# Designing a minibinder against a DUF6817 domain-containing protein

The target is a DUF6817 domain-containing protein.

Target sequence: MKDREEAERLLISLGAGDVDHPGGDLLGHLRRVAERLDEWGAGPAVRAAGLCHAAYGTDGFDHPLLDLAERPRLAGVIGPEAEALVYLYGGCDRRATYPLLSGSGPVPFRDRFTGAVREPAEGEVRAFLEITAANELDVLAHNPELAALHGPALAALFGAVRDRLSVASWRACRAQLGDINS

Starting binder sequence: MTKKEKRKLLSKMYLGMQRFDTFVGVFKANNDDDDDNEKLDKYADKFMKFIKKMIKELEKDDE

Computed backbone of the complex, before any changes:
Amino acid sequence: MKDREEAERLLISLGAGDVDHPGGDLLGHLRRVAERLDEWGAGPAVRAAGLCHAAYGTDGFDHPLLDLAERPRLAGVIGPEAEALVYLYGGCDRRATYPLLSGSGPVPFRDRFTGAVREPAEGEVRAFLEITAANELDVLAHNPELAALHGPALAALFGAVRDRLSVASWRACRAQLGDINS
Amino acid sequence: MTKKEKRKLLSKMYLGMQRFDTFVGVFKANNDDDDDNEKLDKYADKFMKFIKKMIKELEKDDE
């Protein structure tokens, strides 16, 4: 609770409420992602990372709310574990990494900020996928055109990694994405 | 175009870039053909570079 309020004040001060996003604005999107993760039983670090997942930019375009030099600032607000997840999420080169998410072995993540490749701990991969599911379900829930266009491929991706999703998140993916592919 | 209208356009362009990059990643995750995936990456790089240029030009006008 305390960390949540401080994180939201930070996001507001950084202009998250002024950025358009499906369902209204980026701040609203971030809040709904955090709420979904809470409903799924995610721990405090994963919930905080979900709330702040766009802090270092969104996937596909480097337009951050915070400069990477300010990582200690975010870590001071949400804790180092949550901040590391925000970095992992925002730094994920999706085009290089998503094809490698299937299966049970180590996943090589390409860091778009540095170009380096590393294999995060299994818990970090699971947290990444949980946040990804929460994010994508929110986006598609608020944009029927994107849901129709991208839903089937996302359903296939989440099905391929289902063993790394929580029971709650997998059920939510099935319920929402299994009904939109036609 | 008003400054407000330009900001809304820029926000939509940023979101569109994010969704495009994500979809390419998801497509590659579902596709076994390495030659297809390499070709798609080359087109994605060109598209992203082009859109980044457009965004940069629009942001210059706000100075």

All structures and substitution effects here are inferred from computational predictions, not measured.

## Round 1: D21N

Quick pass on D21N: it seems to help predicted binding. The binder's D21, on helix 1, lies against target G60 and forms a salt bridge with target R95. Asparagine gives up that bridge but hydrogen-bonds to both D59 and R95 on the target, and binder Q18 gains a hydrogen bond to target T58. A neutral amide probably suits a spot flanked by opposite charges. D21N joins the baseline.

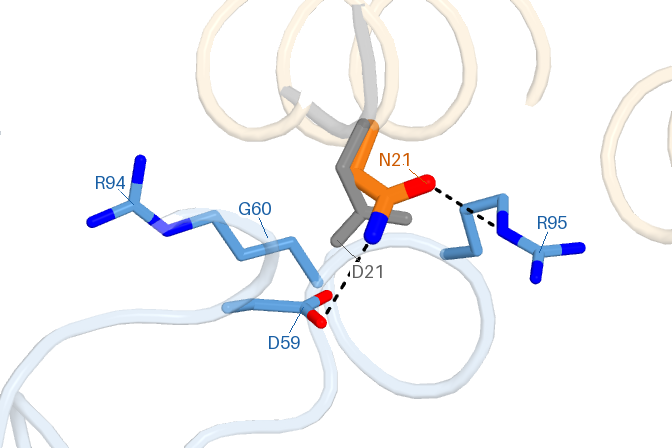
D21N near target D59, G60, R94 and R95, with the old side chain in gray, the new one in orange and target residues in blue. Each close-up shows one of several predicted models, with close polar atoms joined by dashes; the description keeps to bonds found in a majority of the models.

## Round 2: R19H

Note re R19H: it weakens predicted affinity for the target. Binder R19 sits near the like charge of target R94, but also pairs with target E136. The shorter, mostly neutral histidine rests on target L146 and loses that salt bridge, which suggests the pairing is worth more than the repulsion costs. R19 stays.

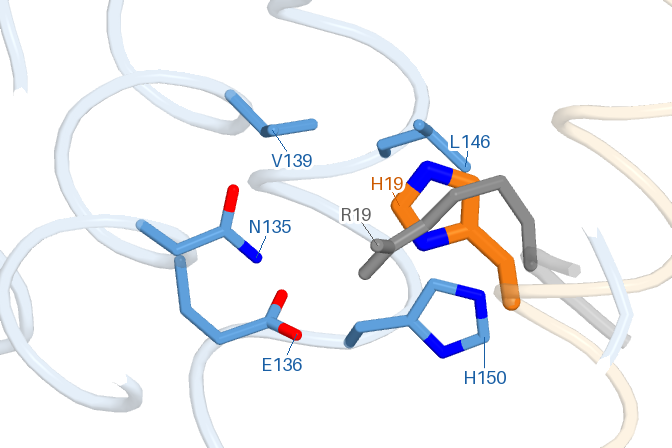
R19H with target N135, E136, V139, L146 and H150.

## Round 3: M17N and T22K

With M17N and T22K, the design is predicted to be a far poorer binder than the baseline. Beforehand, binder M17 touches target G60 and binder T22 hydrogen-bonds to target R94. The variant cannot be placed reliably, so there are no new contacts to read. A lysine beside R94 may be repelled, but neither substitution is isolated. Both are dropped.

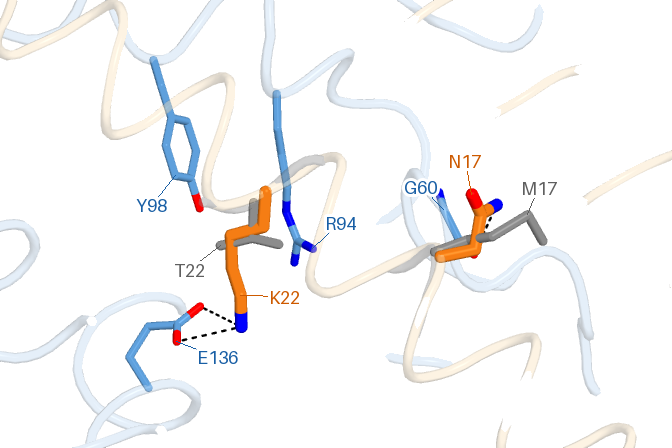
M17N and T22K with target G60, R94, Y98 and E136.

## Round 4: M17K

The predicted verdict on the M17K variant is an improved binder. Lysine keeps methionine's contact with target G60 and adds a salt bridge to target D62. Its long aliphatic stem plausibly does the old packing job while delivering a positive charge to the acidic loop. The baseline now carries D21N and M17K.

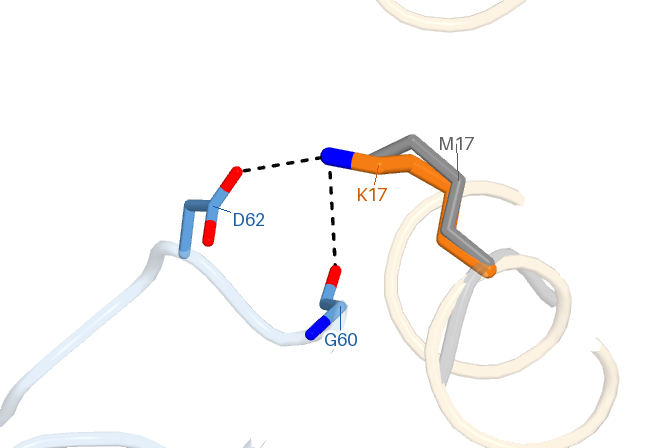
M17K beside target G60 and D62.

## Round 5: N21D

Quick pass on N21D: this reversion seems to hurt modelled binding badly. Aspartate regains the salt bridge with target R95, but gives up asparagine's hydrogen bonds and puts a negative charge beside target D59. Binder K17 also loses its bridge to target D62. As in round 1, satisfying both neighbours appears to beat attracting one and repelling the other. N21 stays.

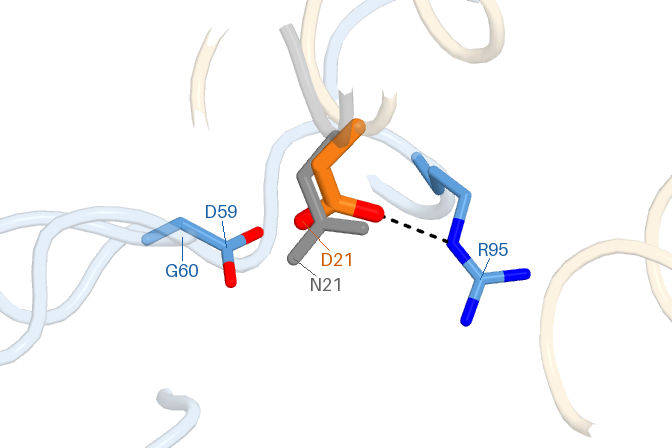
N21D with target D59, G60 and R95.

## Round 6: K52R

Note re K52R: it leaves predicted affinity about as is. Binder K52, on helix 2, only grazes target D62, and arginine makes no lasting contact at all. A swap that preserves charge at the edge of the interface presumably has little to change. The baseline keeps K52.

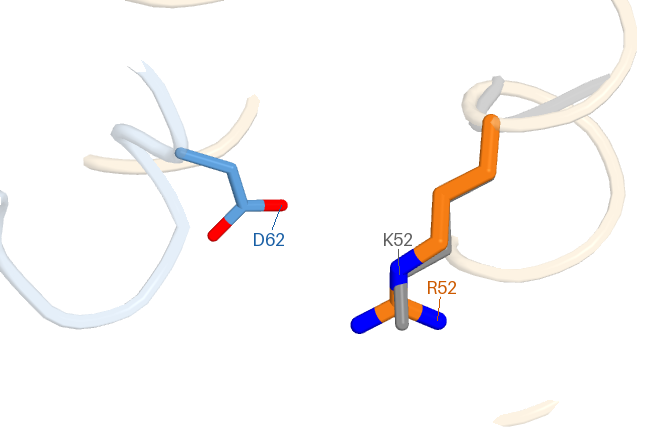
K52R with target D62.

## Round 7: L15I and K17Q

L15I and K17Q together are expected to give a much poorer binder than the baseline. Isoleucine retains leucine's contacts with target P22 and F61 and adds target H21. Glutamine stays on target G60 and hydrogen-bonds to its backbone, but the salt bridge to target D62 is gone. Losing that charge pair is a plausible cause given round 4, although the branched isoleucine may contribute. Neither is kept.

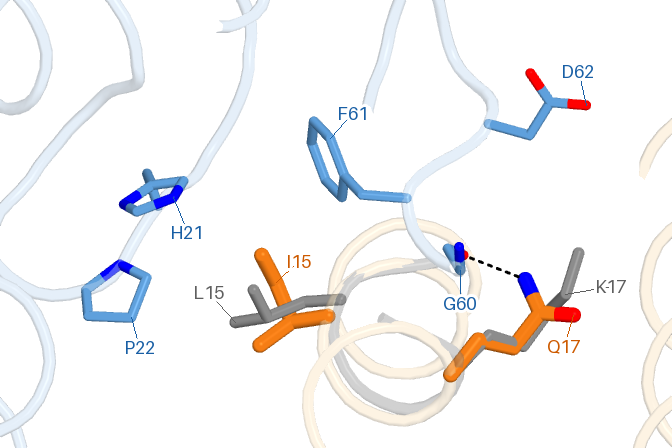
L15I and K17Q with target H21, P22, G60, F61 and D62.

## Round 8: V24E

For the V24E variant, the computed verdict is a severely impaired binder. Binder V24 rests against target R95, and glutamate keeps that contact while adding a salt bridge. However, R95 loses its hydrogen bond with binder N21 and its packing with binder A44. The new side chain may disturb an arginine that is already well accommodated. V24 stays.

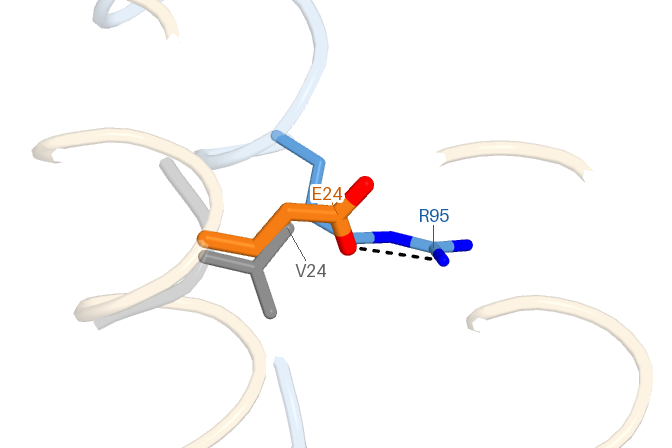
V24E beside target R95.

## Round 9: V24Q and V26I

Quick pass on V24Q with V26I: the pair seems to hurt predicted binding greatly. Glutamine still touches target R95, but binder N21 and A44 lose their hold on that arginine, echoing round 8 without any added charge. Isoleucine keeps valine's contacts with target Y98, A153 and L154 but loses L157. Either substitution could be responsible, and both valines remain.

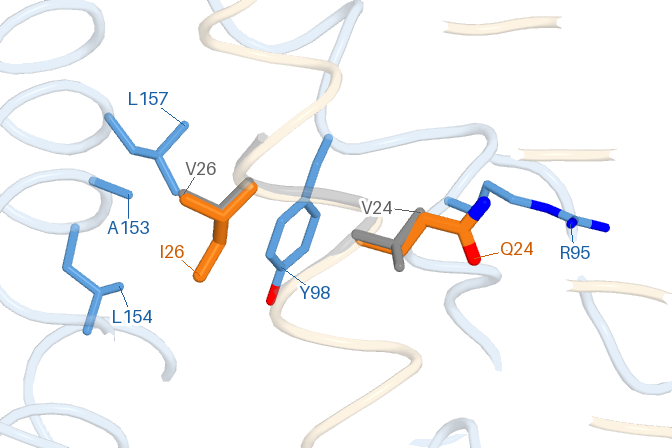
V24Q and V26I with target R95, Y98, A153, L154 and L157.

## Round 10: A29Y

Note re A29Y: it lowers predicted affinity. Binder A29 touches only target Y98, whereas tyrosine also reaches P99, L157 and A160. Meanwhile, binder V26 loses target L154 and L157, and binder N30 loses its hydrogen bond to the backbone of target A153. The ring seems to gain its contacts at its neighbours' expense. A29 stays.

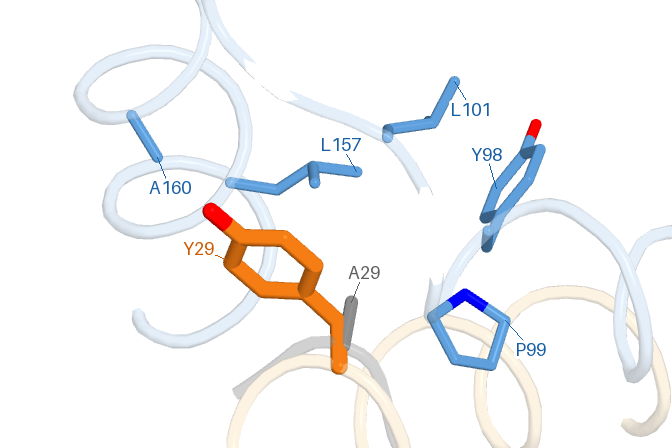
A29Y with target Y98, P99, L101, L157 and A160.

## Round 11: N21T and K28R

With N21T and K28R, the prediction is a far poorer binder than the baseline. Threonine still touches target D59 and R95 but hydrogen-bonds to neither. Arginine behaves like the original lysine, bonding to the backbone of target R95 and lying against target P99. The contacts point toward the shorter reach of threonine, though the pair cannot prove it. Both are discarded.

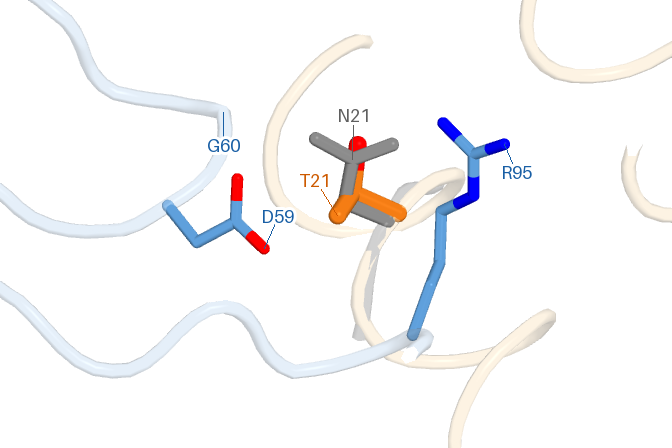
N21T with target D59, G60 and R95.

## Round 12: R19Q and N21G

The predicted verdict on R19Q with N21G is a severely impaired binder. No dependable bound arrangement emerges. Glutamine lacks the charge that pairs binder R19 with target E136, while glycine removes the amide linking target D59 and R95 and may loosen the helix. Any of these could matter, and the baseline is unchanged.

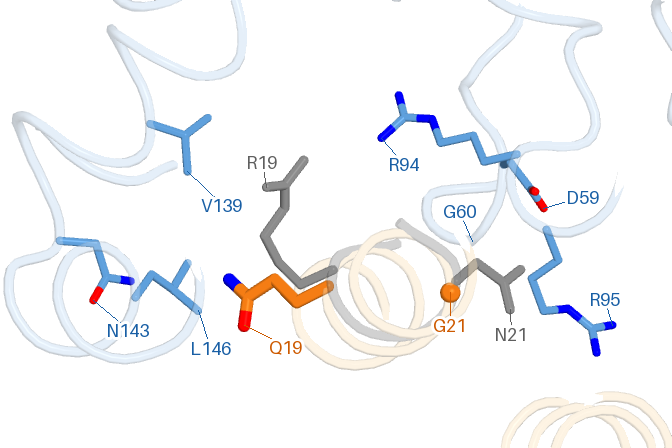
R19Q and N21G with target residues including D59, R94, R95, V139 and L146.

## Round 13: N21K and F23A

Quick pass on N21K with F23A: modelled binding seems to suffer heavily. Lysine trades asparagine's hydrogen bonds for a salt bridge with target D59 and sits near the positive target R95, mirroring aspartate's conflict. Alanine hardly reaches target H150, where the phenylalanine ring had rested. Repulsion and lost packing may both contribute. Neither substitution is kept.

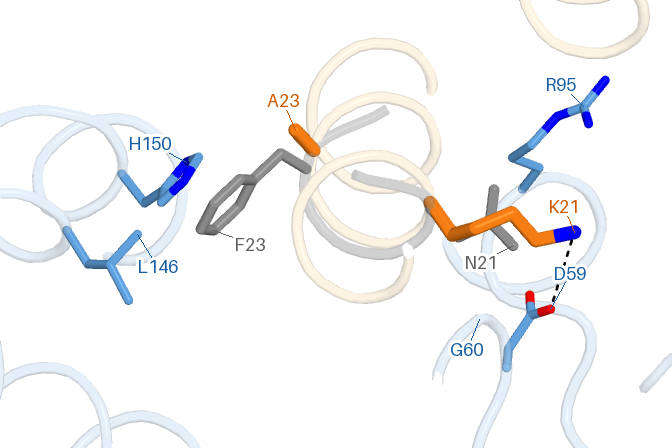
N21K and F23A with target D59, G60, R95, L146 and H150.

## Round 14: K8R and D41Y

Note re K8R with D41Y: predicted affinity falls sharply. In the baseline, binder K8 only brushes target D20, while binder D41, on helix 2, holds target R95 through a salt bridge and a backbone hydrogen bond. The variant's placement is too uncertain to interpret. Losing the acid is the likelier cause, but it is not tested alone. Both are dropped.

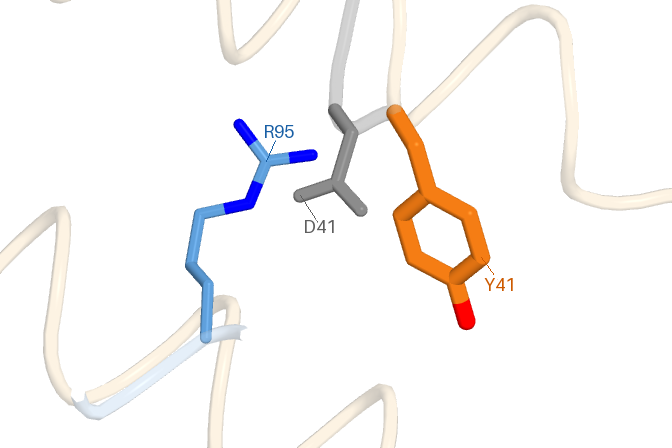
D41Y with target R95.

## Round 15: Q18D and N30L

Q18D and N30L together are expected to give a better binder than the baseline. Aspartate preserves glutamine's hydrogen bond to target T58 and its packing against G60 and F61, and adds a salt bridge to target R94. Leucine exchanges a hydrogen bond to the backbone of target A153 for nonpolar contact with A153 and A156. Both look chemically reasonable, and the credit cannot be divided. They join D21N and M17K in the baseline.

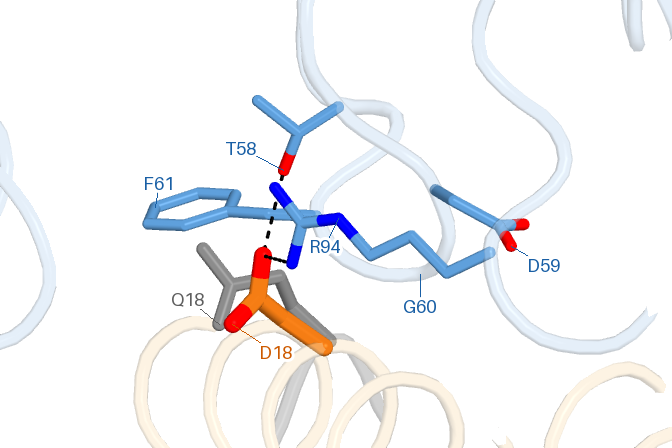
Q18D with target T58, D59, G60, F61 and R94.

## Round 16: S11H and L15F

For S11H with L15F, the computed verdict is a greatly impaired binder. Histidine, like serine, merely skims target D20. Phenylalanine keeps leucine's contact with target P22 and reaches L146. Other contacts appear too, including binder R19 with target H150, but binder Y14 loses target F61, D62 and H63. The added bulk may shift how helix 1 sits. S11 and L15 stay.

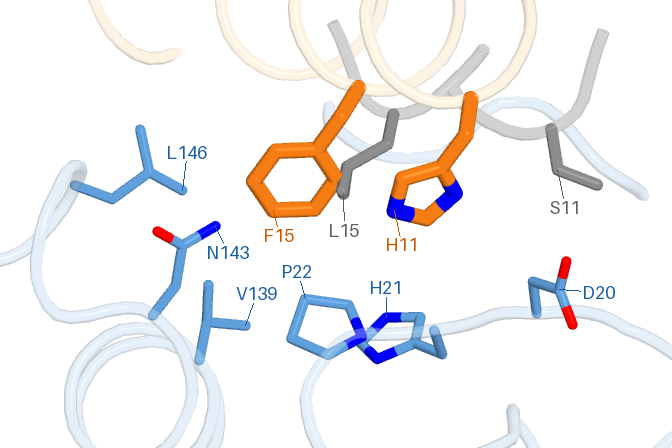
S11H and L15F with target residues including D20, H21, P22 and L146.

## Round 17: Y14F

Quick pass on Y14F: it seems to hurt predicted binding severely. Binder Y14 lies against target F61, D62 and H63, whereas phenylalanine finds no stable contact. Only the hydroxyl differs, so it may help seat the ring on this partly polar loop. No hydrogen bond from it is seen, however, so the contacts leave the mechanism open. Y14 stays.

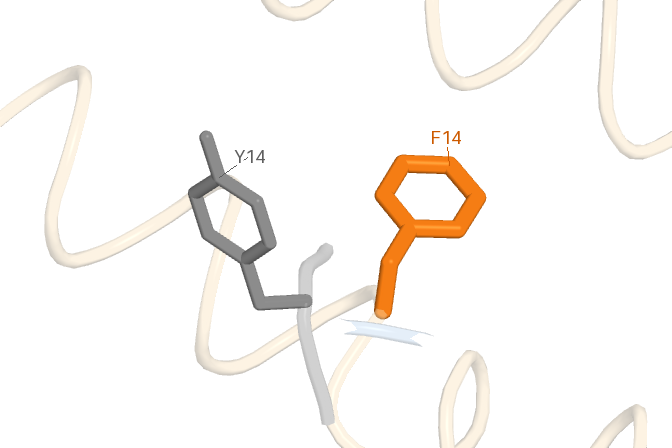
Y14F with the old binder laid onto the new pose and no target residue close enough to draw.

## Round 18: A44E

Note re A44E: it weakens predicted affinity. Binder A44, on helix 2, touches target R95, and glutamate adds a salt bridge there. In exchange, R95 loses its bridge with binder D41 and its backbone hydrogen bond with binder K28, and binder N21 lets go of the backbone of target D59. As with V24E, an extra acid seems to disrupt existing partnerships. A44 stays.

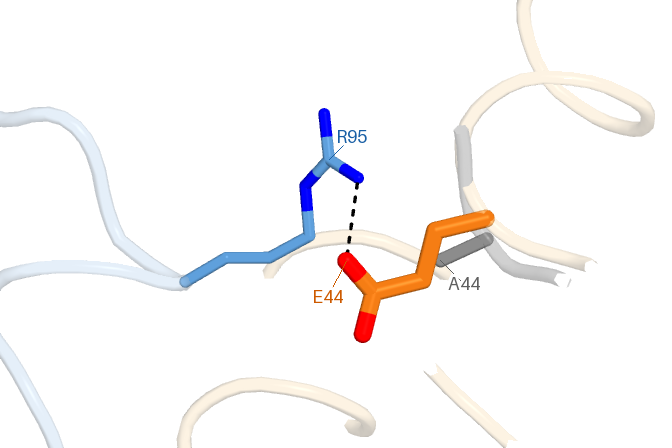
A44E beside target R95.

## What this target wants from a binder

The best design carries M17K, Q18D, D21N and N30L. It is predicted to bind far better than the start, with a confidently modelled interface.

Final binder sequence: MTKKEKRKLLSKMYLGKDRFNTFVGVFKALNDDDDDNEKLDKYADKFMKFIKKMIKELEKDDE

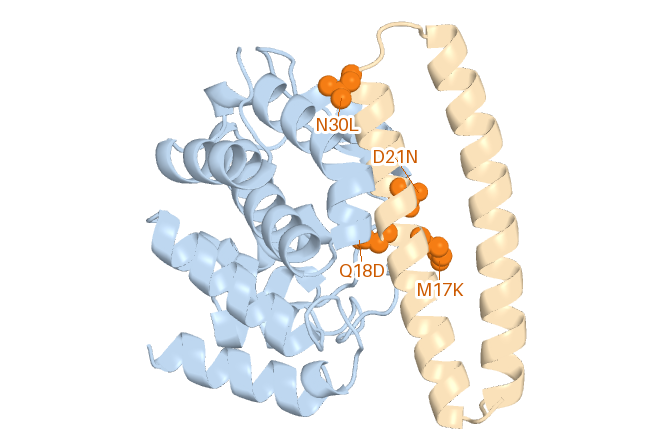
The whole final complex, with the target in pale blue, the binder in pale orange and side chains that differ from the start as orange spheres.

The predictions favor a helix 1 that matches the target's mixed charges position by position. That means lysine at 17 for target D62, arginine at 19 for target E136, and a neutral asparagine at 21 between target D59 and R95. Aspartate at 18, facing target R94, and leucine at 30, facing target A153 and A156, are favored as a pair.

For packing, they favor tyrosine over phenylalanine at binder position 14 and small nonpolar side chains at 24, 29 and 44. Binder L15, T22, F23, V26, K28 and D41 are reasonable to retain, though each is changed only alongside another residue. On helix 2, binder D41 and the untested D45 already supply acids for target R95.

The predictions disfavor further acids at binder positions 24 and 44, a charge at 21 (most clearly aspartate), and a large ring at 29. On this surface, a new salt bridge or a bigger side chain is worth judging by the neighbouring contacts it displaces as well as those it makes.